The target was a NUDIX hydrolase from Brevibacillus.

Target sequence: MELLHVNVAYVLLYDPDADKVLMVQNEEHWSLPGGKREAGELLCDAAKREAMEETGLSVQVGQIVHVSEKVIGREFATFVTFMGEIVGGELGTTDSEIQASGKALPKQKS

Starting nanobody, numbered sequentially along the chain: QVQLVESGGGLVQVGGSLRLSCVVSGSSFKYAIAGWYRQAPGKRREMVADITNSGITDYAGSVKGRFTISRDNAKKTSYLQMNNVKPEDTGVYYCRLLNTRSYWGQGTQVTVSS

Computed backbone of the complex, before any changes:
Amino acid sequence: MELLHVNVAYVLLYDPDADKVLMVQNEEHWSLPGGKREAGELLCDAAKREAMEETGLSVQVGQIVHVSEKVIGREFATFVTFMGEIVGGELGTTDSEIQASGKALPKQKS
Amino acid sequence: QVQLVESGGGLVQVGGSLRLSCVVSGSSFKYAIAGWYRQAPGKRREMVADITNSGITDYAGSVKGRFTISRDNAKKTSYLQMNNVKPEDTGVYYCRLLNTRSYWGQGTQVTVSS
């Protein structure tokens, strides 16, 4: 059985004043801003694009802070999370199904 | 130029109520996260409440059930309704607007007295 390989890029945007990371709600599920890489796209560029589409923010992407893999149905998914920094844009989105929100998460990286 | 102007602070008796307002100019309020923070003498500034552009709220455990954050996007204003205040609520209250970066007001003093 041939699996479709997909790569998913996320960006972690930490707010030290609130001790929260910026999350997006897709339908009923919260996740980091991000999504599947498109053809011909670097993962860092996918993270930036998805952040803009989902939150309205322009972000600078730094180091990779987490990688995981999972087979979901017929897809072999690789999830890559980048550390990010907001550098511009305006919090909001043109997609009314996705809302930006802050949530407190335990600090997991050292 | 972005300005955040707090108002409504002052003296309030224990168990009483006070409403703080923060009027924002020079920035897009509609999509920003609005928040209220406080700082008592000798303590770190702490989050009290915030509210997303879609109306999702969060509260510090110490104020949950007593304080309510709200926003009026047409007036570019966020509000903190403080009910059943306690002596430990005394401090300088700052409004915050998170858009492309954090913007902070100058602060308004709230003093709870018996």

All structures and binding outcomes described here were computed by a predictive model, and none was measured.

## Round 1: S102I

From what the model said, S102I likely diminished binding sharply. In the baseline, the best design so far, Ser102 of the binder's CDR3 loop only grazed the target's Asp17. With isoleucine there, the binder could not be placed reliably. A branched hydrocarbon may have been a poor neighbor for a carboxylate, which prefers water or polar partners. The starting design remained the baseline.

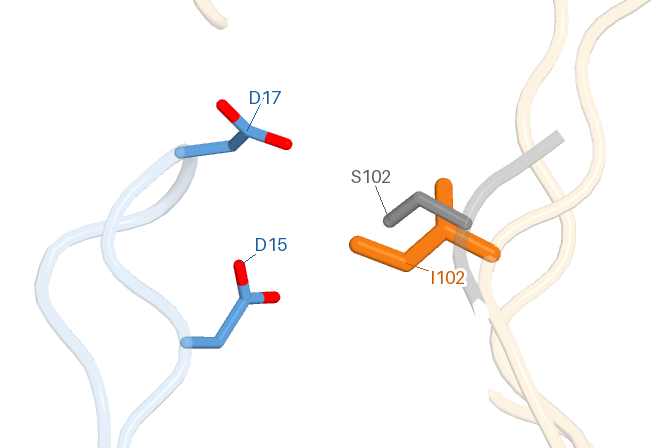
S102I beside the target's Asp15 and Asp17, with the old side chain gray, the new one orange and target residues blue. Each close-up shows one of several predicted models, with close polar atoms joined by dashes; the description keeps to bonds found in a majority of the models.

## Round 2: R96D

Taken on its own, R96D appeared to disfavor predicted binding strongly. Arg96, in CDR3, had formed salt bridges with the target's Asp15 and Asp17, whereas the variant had no dependable pose. Reversing the charge probably replaced attraction to this acidic pair with repulsion. Arginine was retained.

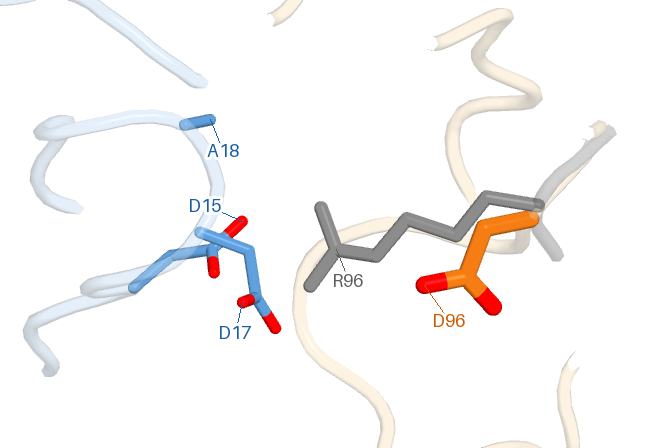
R96D laid onto the baseline pose, near the target's Asp15, Asp17 and Ala18.

## Round 3: L98D, N99L, S102F

When L98D, N99L and S102F were introduced into CDR3, the computed verdict for binding was severe impairment. The binder's Asn99 had rested against the target's Glu90 and hydrogen-bonded to the backbone of Leu91, a bond that a leucine side chain cannot make. The binder's Leu98 had brushed Asp15 and Leu91, so aspartate there risked repulsion from Asp15, while Phe102 put bulk near Asp17. No credible complex emerged, and any of the three could have been responsible. All were discarded.

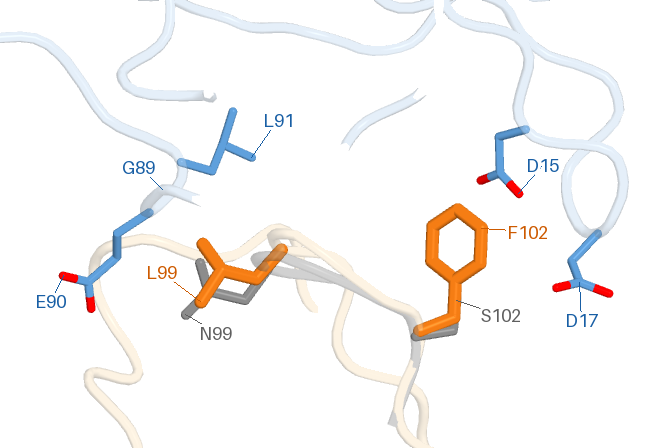
N99L and S102F laid onto the baseline pose, with the target's Asp15, Asp17, Glu90 and Leu91.

## Round 4: S54M, I56Y, R96Q

According to the model, S54M, I56Y and R96Q likely weakened binding greatly. In CDR2, Ser54 had lightly touched the target's Gln99, and Ile56 had leaned against its Trp30. Both became larger, while neutral glutamine at 96 gave up the salt bridges to Asp15 and Asp17. The lost charge was a plausible cause, but with the pose uncertain, CDR2 crowding could not be excluded. The baseline stood.

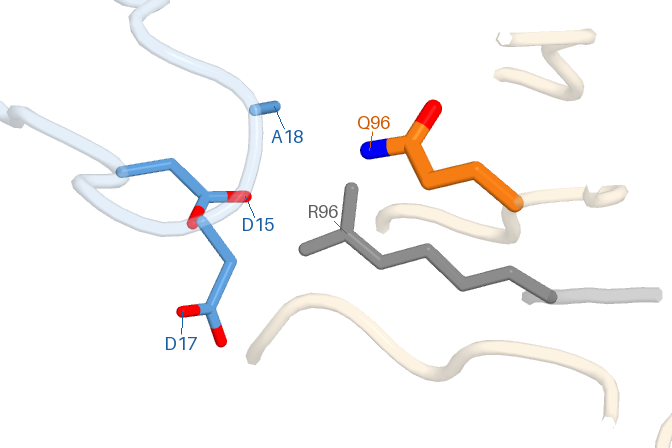
R96Q beside the target's Asp15, Asp17 and Ala18.

## Round 5: T52A, N99H

Taken as a pair, T52A and N99H appeared to disfavor binding in the prediction. Thr52 of CDR2 had made only glancing contact with the target's Ser101, while Asn99 had engaged Glu90 and the Leu91 backbone. Histidine can form hydrogen bonds, but its ring may not have reproduced the geometry of asparagine's amide. The variant's position was unresolved, and neither mutation was kept.

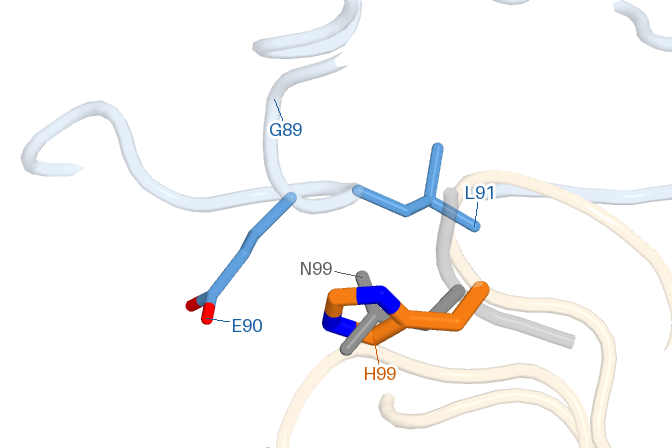
N99H beside the target's Gly89, Glu90 and Leu91.

## Round 6: R96W, N99Y

With R96W and N99Y in place, the predicted verdict for binding was impairment. Large aromatic rings replaced both the arginine that had paired with the target's Asp15 and Asp17 and the asparagine that had bonded to its Leu91 backbone. The model found no convincing arrangement, suggesting that added surface did not compensate for those polar contacts. The baseline was unchanged.

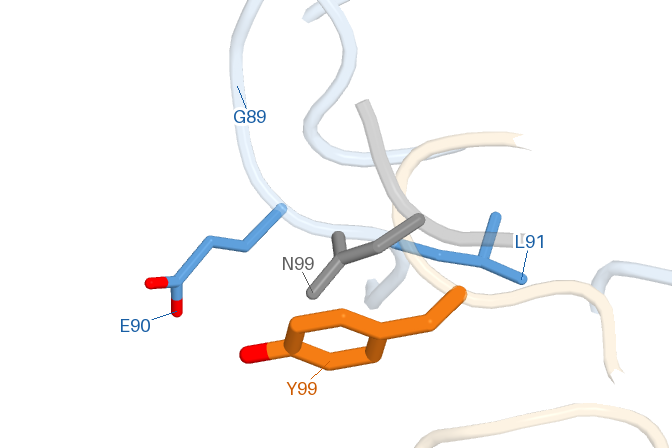
N99Y beside the target's Gly89, Glu90 and Leu91.

## Round 7: S102K

From what the model said, S102K likely diminished binding. Ser102 had sat at the edge of the target's Asp17, so lysine might have offered a salt bridge, yet no reliable pose resulted. Since isoleucine had also fared poorly, the position may have needed a small side chain more than a complementary charge. Serine stayed.

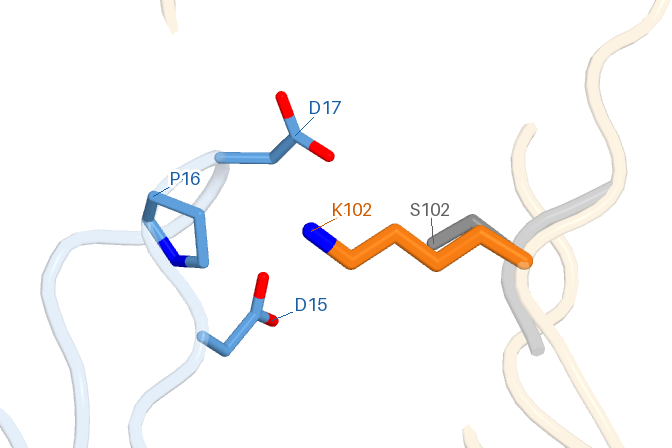
S102K laid onto the baseline pose, near the target's Asp15, Pro16 and Asp17.

## Round 8: T100S

Taken on its own, T100S appeared to favor predicted binding strongly. Thr100 of CDR3 had lain against the target's Gly88 and Gly89. Serine kept the Gly88 contact and formed a hydrogen bond to the Gly89 backbone, and the binder settled into a somewhat altered position.

Glycines leave their backbone accessible, and removing threonine's methyl group probably let the hydroxyl approach at a better angle. In this variant the binder's Ser54 also hydrogen-bonded to the target's Gln99. T100S entered the baseline.

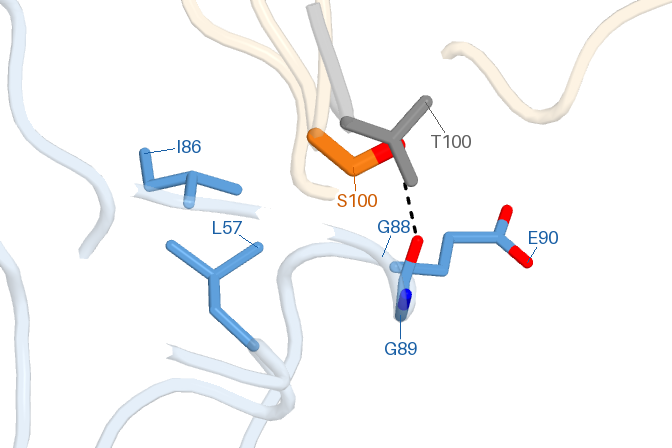
T100S with the target's Leu57, Ile86, Gly88, Gly89 and Glu90.

## Round 9: S54L, R96F

When S54L and R96F were introduced, the computed verdict for binding was a large impairment. Leucine could not preserve Ser54's hydrogen bond to the target's Gln99, nor phenylalanine Arg96's salt bridges to Asp15 and Asp17. Each mutation offered a hydrophobic group to polar partners, which may explain why no trustworthy complex formed. Both were dropped.

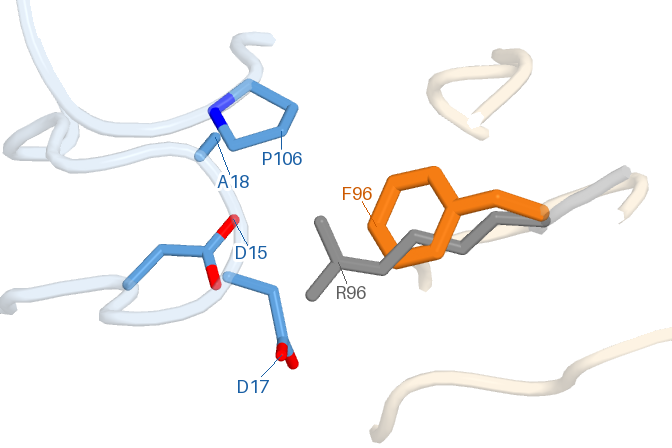
R96F laid onto the baseline pose, near the target's Asp15, Asp17, Ala18 and Pro106.

## Round 10: S54T, S100V

The model indicated that S54T and S100V likely diminished binding greatly. The binder's Thr54 kept the hydrogen bond to the target's Gln99 and added close contact with it. Val100 lay against Gly88 and Gly89, as threonine once had, but lacked a hydroxyl for the Gly89 backbone, and the binder moved. That missing bond was the likelier cause, although neither mutation was tested alone. Both serines were retained.

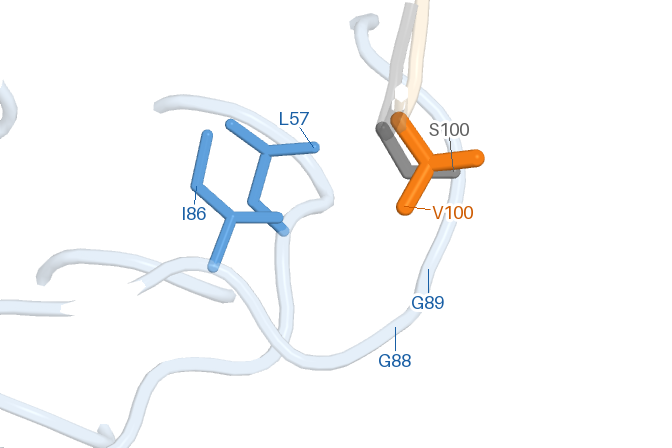
S100V with the target's Leu57, Ile86, Gly88 and Gly89.

## Round 11: L98G, S102E

Taken together, L98G and S102E appeared to disfavor binding heavily in the model. The binder's Leu98 had only skimmed the target's Asp15 and Leu91, and Ser102 its Asp17, yet the variant could not be positioned with confidence. Glycine may have loosened CDR3, while glutamate brought extra length and a negative charge toward the acidic pair. The baseline stood.

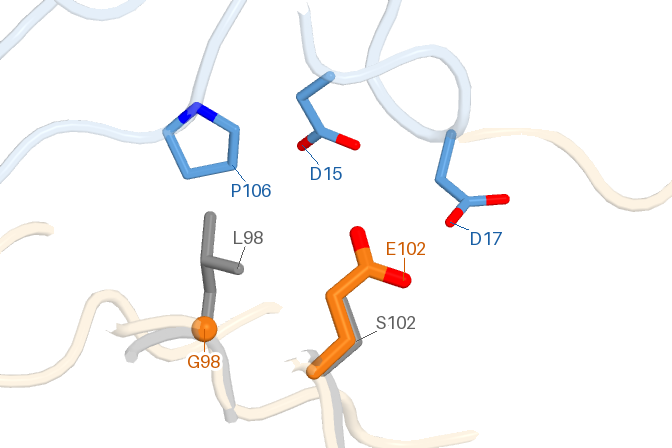
L98G and S102E laid onto the baseline pose, near the target's Asp15, Asp17 and Pro106.

## Round 12: N53S, R101G

With N53S and R101G introduced, the predicted verdict for binding was severe impairment. Neither Asn53 in CDR2 nor Arg101 in CDR3 had touched the target consistently, so the contacts did not explain why the pose became uncertain. An effect on loop shape was possible. Neither mutation was carried forward.

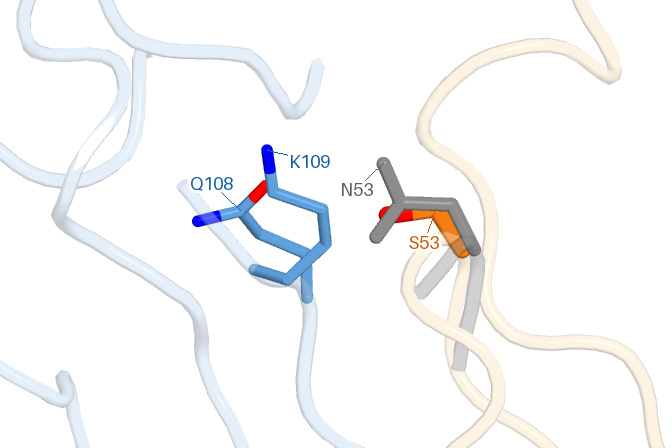
N53S laid onto the baseline pose, with the target's Gln108 and Lys109.

## Round 13: Y31T, T52N

From what the model said, Y31T and T52N likely enhanced binding. Tyr31 of CDR1 had rested on the target's Leu91 and Gly92. The smaller threonine kept the Gly92 contact and hydrogen-bonded to the Leu91 backbone. In CDR2, Thr52 had by now been sitting against the target's Ser101, whereas Asn52 only brushed Trp30, Ala100 and Ser101. The new backbone bond was a plausible source of the gain, but its contribution was not isolated. Both mutations joined the baseline.

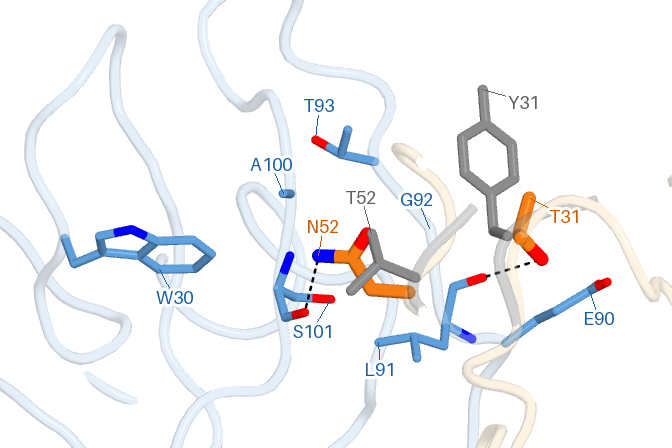
Y31T and T52N with the target's Trp30, Leu91, Gly92, Ala100 and Ser101.

## Round 14: T31N, A34L, G55D

Taken as a set, T31N, A34L and G55D appeared to favor predicted binding. The binder's Asn31 preserved threonine's bond to the target's Leu91 backbone and its contact with Gly92, and also nestled against Leu91. Its longer reach may have combined the advantages of the earlier tyrosine and threonine. Positions 34 in CDR1 and 55 in CDR2 had no persistent contact with the target before or after, though they could have acted indirectly. All three mutations entered the baseline.

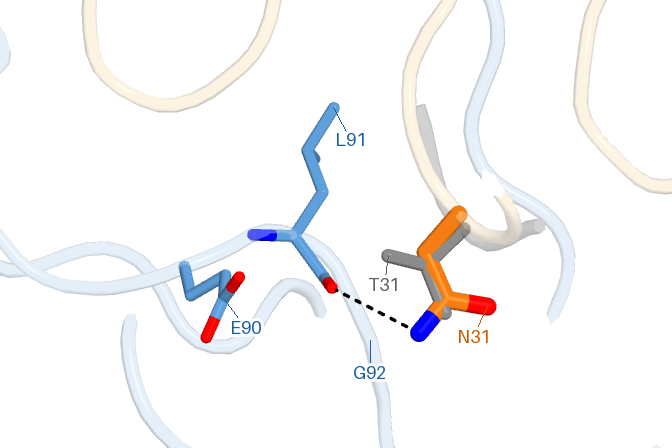
T31N with the target's Glu90, Leu91 and Gly92.

## Round 15: D50Y, N53E, I56P

When D50Y, N53E and I56P were introduced into CDR2, the computed verdict for binding was a large impairment. Asp50 had formed a salt bridge with the target's Lys20, Asn53 had grazed Gln99, and Ile56 had leaned on Trp30. Tyrosine removed the charge facing Lys20, glutamate added one elsewhere, and proline may have distorted the loop. No dependable pose remained to distinguish these effects, and the set was rejected.

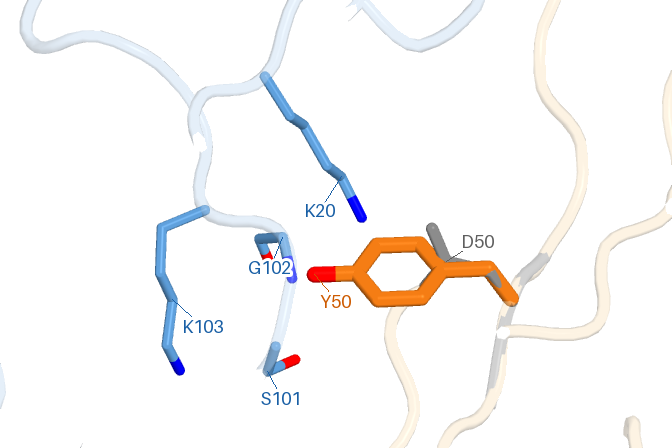
D50Y laid onto the baseline pose, near the target's Lys20, Ser101, Gly102 and Lys103.

## Round 16: N52S, D58V, S100T

According to the model, N52S, D58V and S100T likely weakened binding sharply. In the baseline, the binder's Asn52 had hydrogen-bonded to the target's Ala100 backbone, Asp58 of CDR2 had formed a salt bridge with Lys20, and Ser100 had bonded to the Gly89 backbone.

The variant docked differently. Its Ser52 bonded to the target's Glu53, Val58 lay against Met52, Thr93 and Thr94, and Thr100 lightly touched Lys48 and Gln60. These contacts probably reflected a displaced binder that had lost several anchors at once. The baseline was kept.

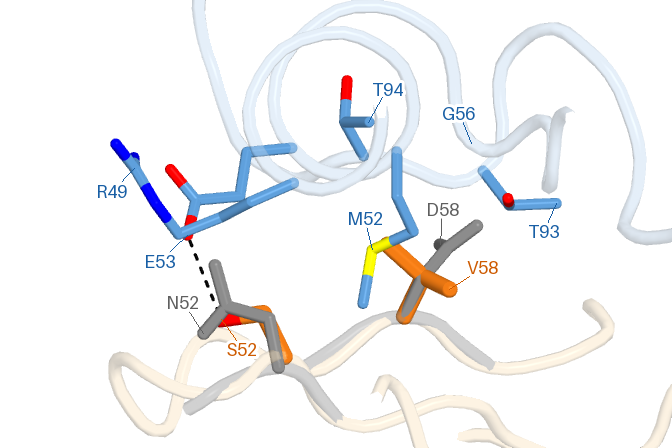
N52S and D58V, with the baseline laid onto the variant's pose, near the target's Met52, Glu53, Thr93 and Thr94.

## Round 17: I56N, R96Y

Taken together, I56N and R96Y appeared to disfavor binding in the prediction. The binder's Asn56 merely skimmed the target's Trp30, Gln99 and Lys103, where isoleucine had sat firmly against Trp30. Tyr96 hydrogen-bonded to Asp15 and contacted Ala18, but could not supply arginine's salt bridges.

The changes spread. The binder's framework Tyr37 left Asp17 for Ala18, bonding to its backbone, and framework Met47 met Lys20. Meanwhile, Asp58 lost its salt bridge to Lys20, and Asn99 its close fit against Leu91. The new contacts apparently did not repay these losses, and neither mutation was kept.

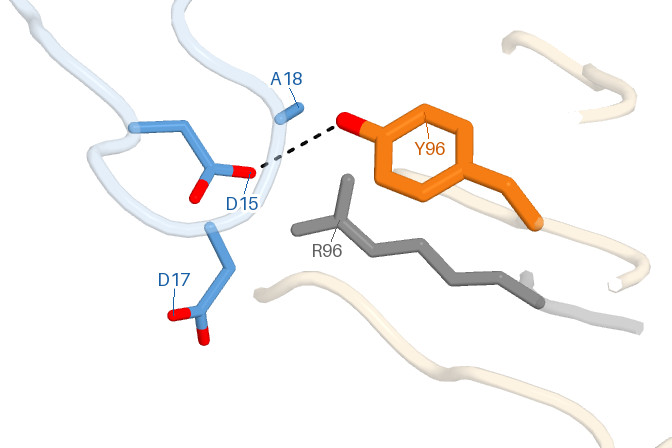
R96Y beside the target's Asp15, Asp17 and Ala18.

## The best design and what the target wanted

The design from round 14 was the best overall, with a confidently modelled interface and far better predicted binding than the start. It carried Y31N, A34L, T52N, G55D and T100S.

Final sequence: QVQLVESGGGLVQVGGSLRLSCVVSGSSFKNAILGWYRQAPGKRREMVADINNSDITDYAGSVKGRFTISRDNAKKTSYLQMNNVKPEDTGVYYCRLLNSRSYWGQGTQVTVSS

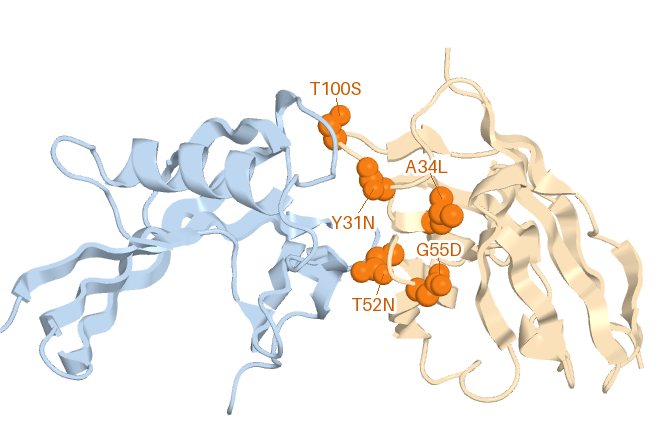
The final complex, with the target pale blue, the binder pale orange and side chains that differ from the start as orange spheres.

The predictions favored matched charges: arginine at binder position 96 for the target's Asp15 and Asp17, and aspartates at 50 and 58 for Lys20. They also favored compact polar side chains along the target's loop from Gly89 to Gly92. There the binder's Ser100 bonded to the Gly89 backbone, Asn31 and Asn99 to the Leu91 backbone, and Ser28 to Glu90. Of the retained mutations, only T100S showed its benefit alone.

In CDR2, the favored design used Asn52 and Ser54 to hydrogen-bond to the target's Ala100 backbone and Gln99, and hydrophobic Ile56 to cover Trp30. The binder's Ile33 rested against Ser101, and framework Tyr37 and Trp104 against Asp17.

The predictions argued against reversing the charge at binder position 96, enlarging Ser102, or placing a branched side chain at 100. Neutral replacements for Arg96, Asp50 or Asp58, and any tested substitute for Asn99 or Ile56, also fared poorly, though only in combinations. Overall, they favored preserving the salt bridges and reaching the target's exposed backbone with small hydrogen-bonding side chains.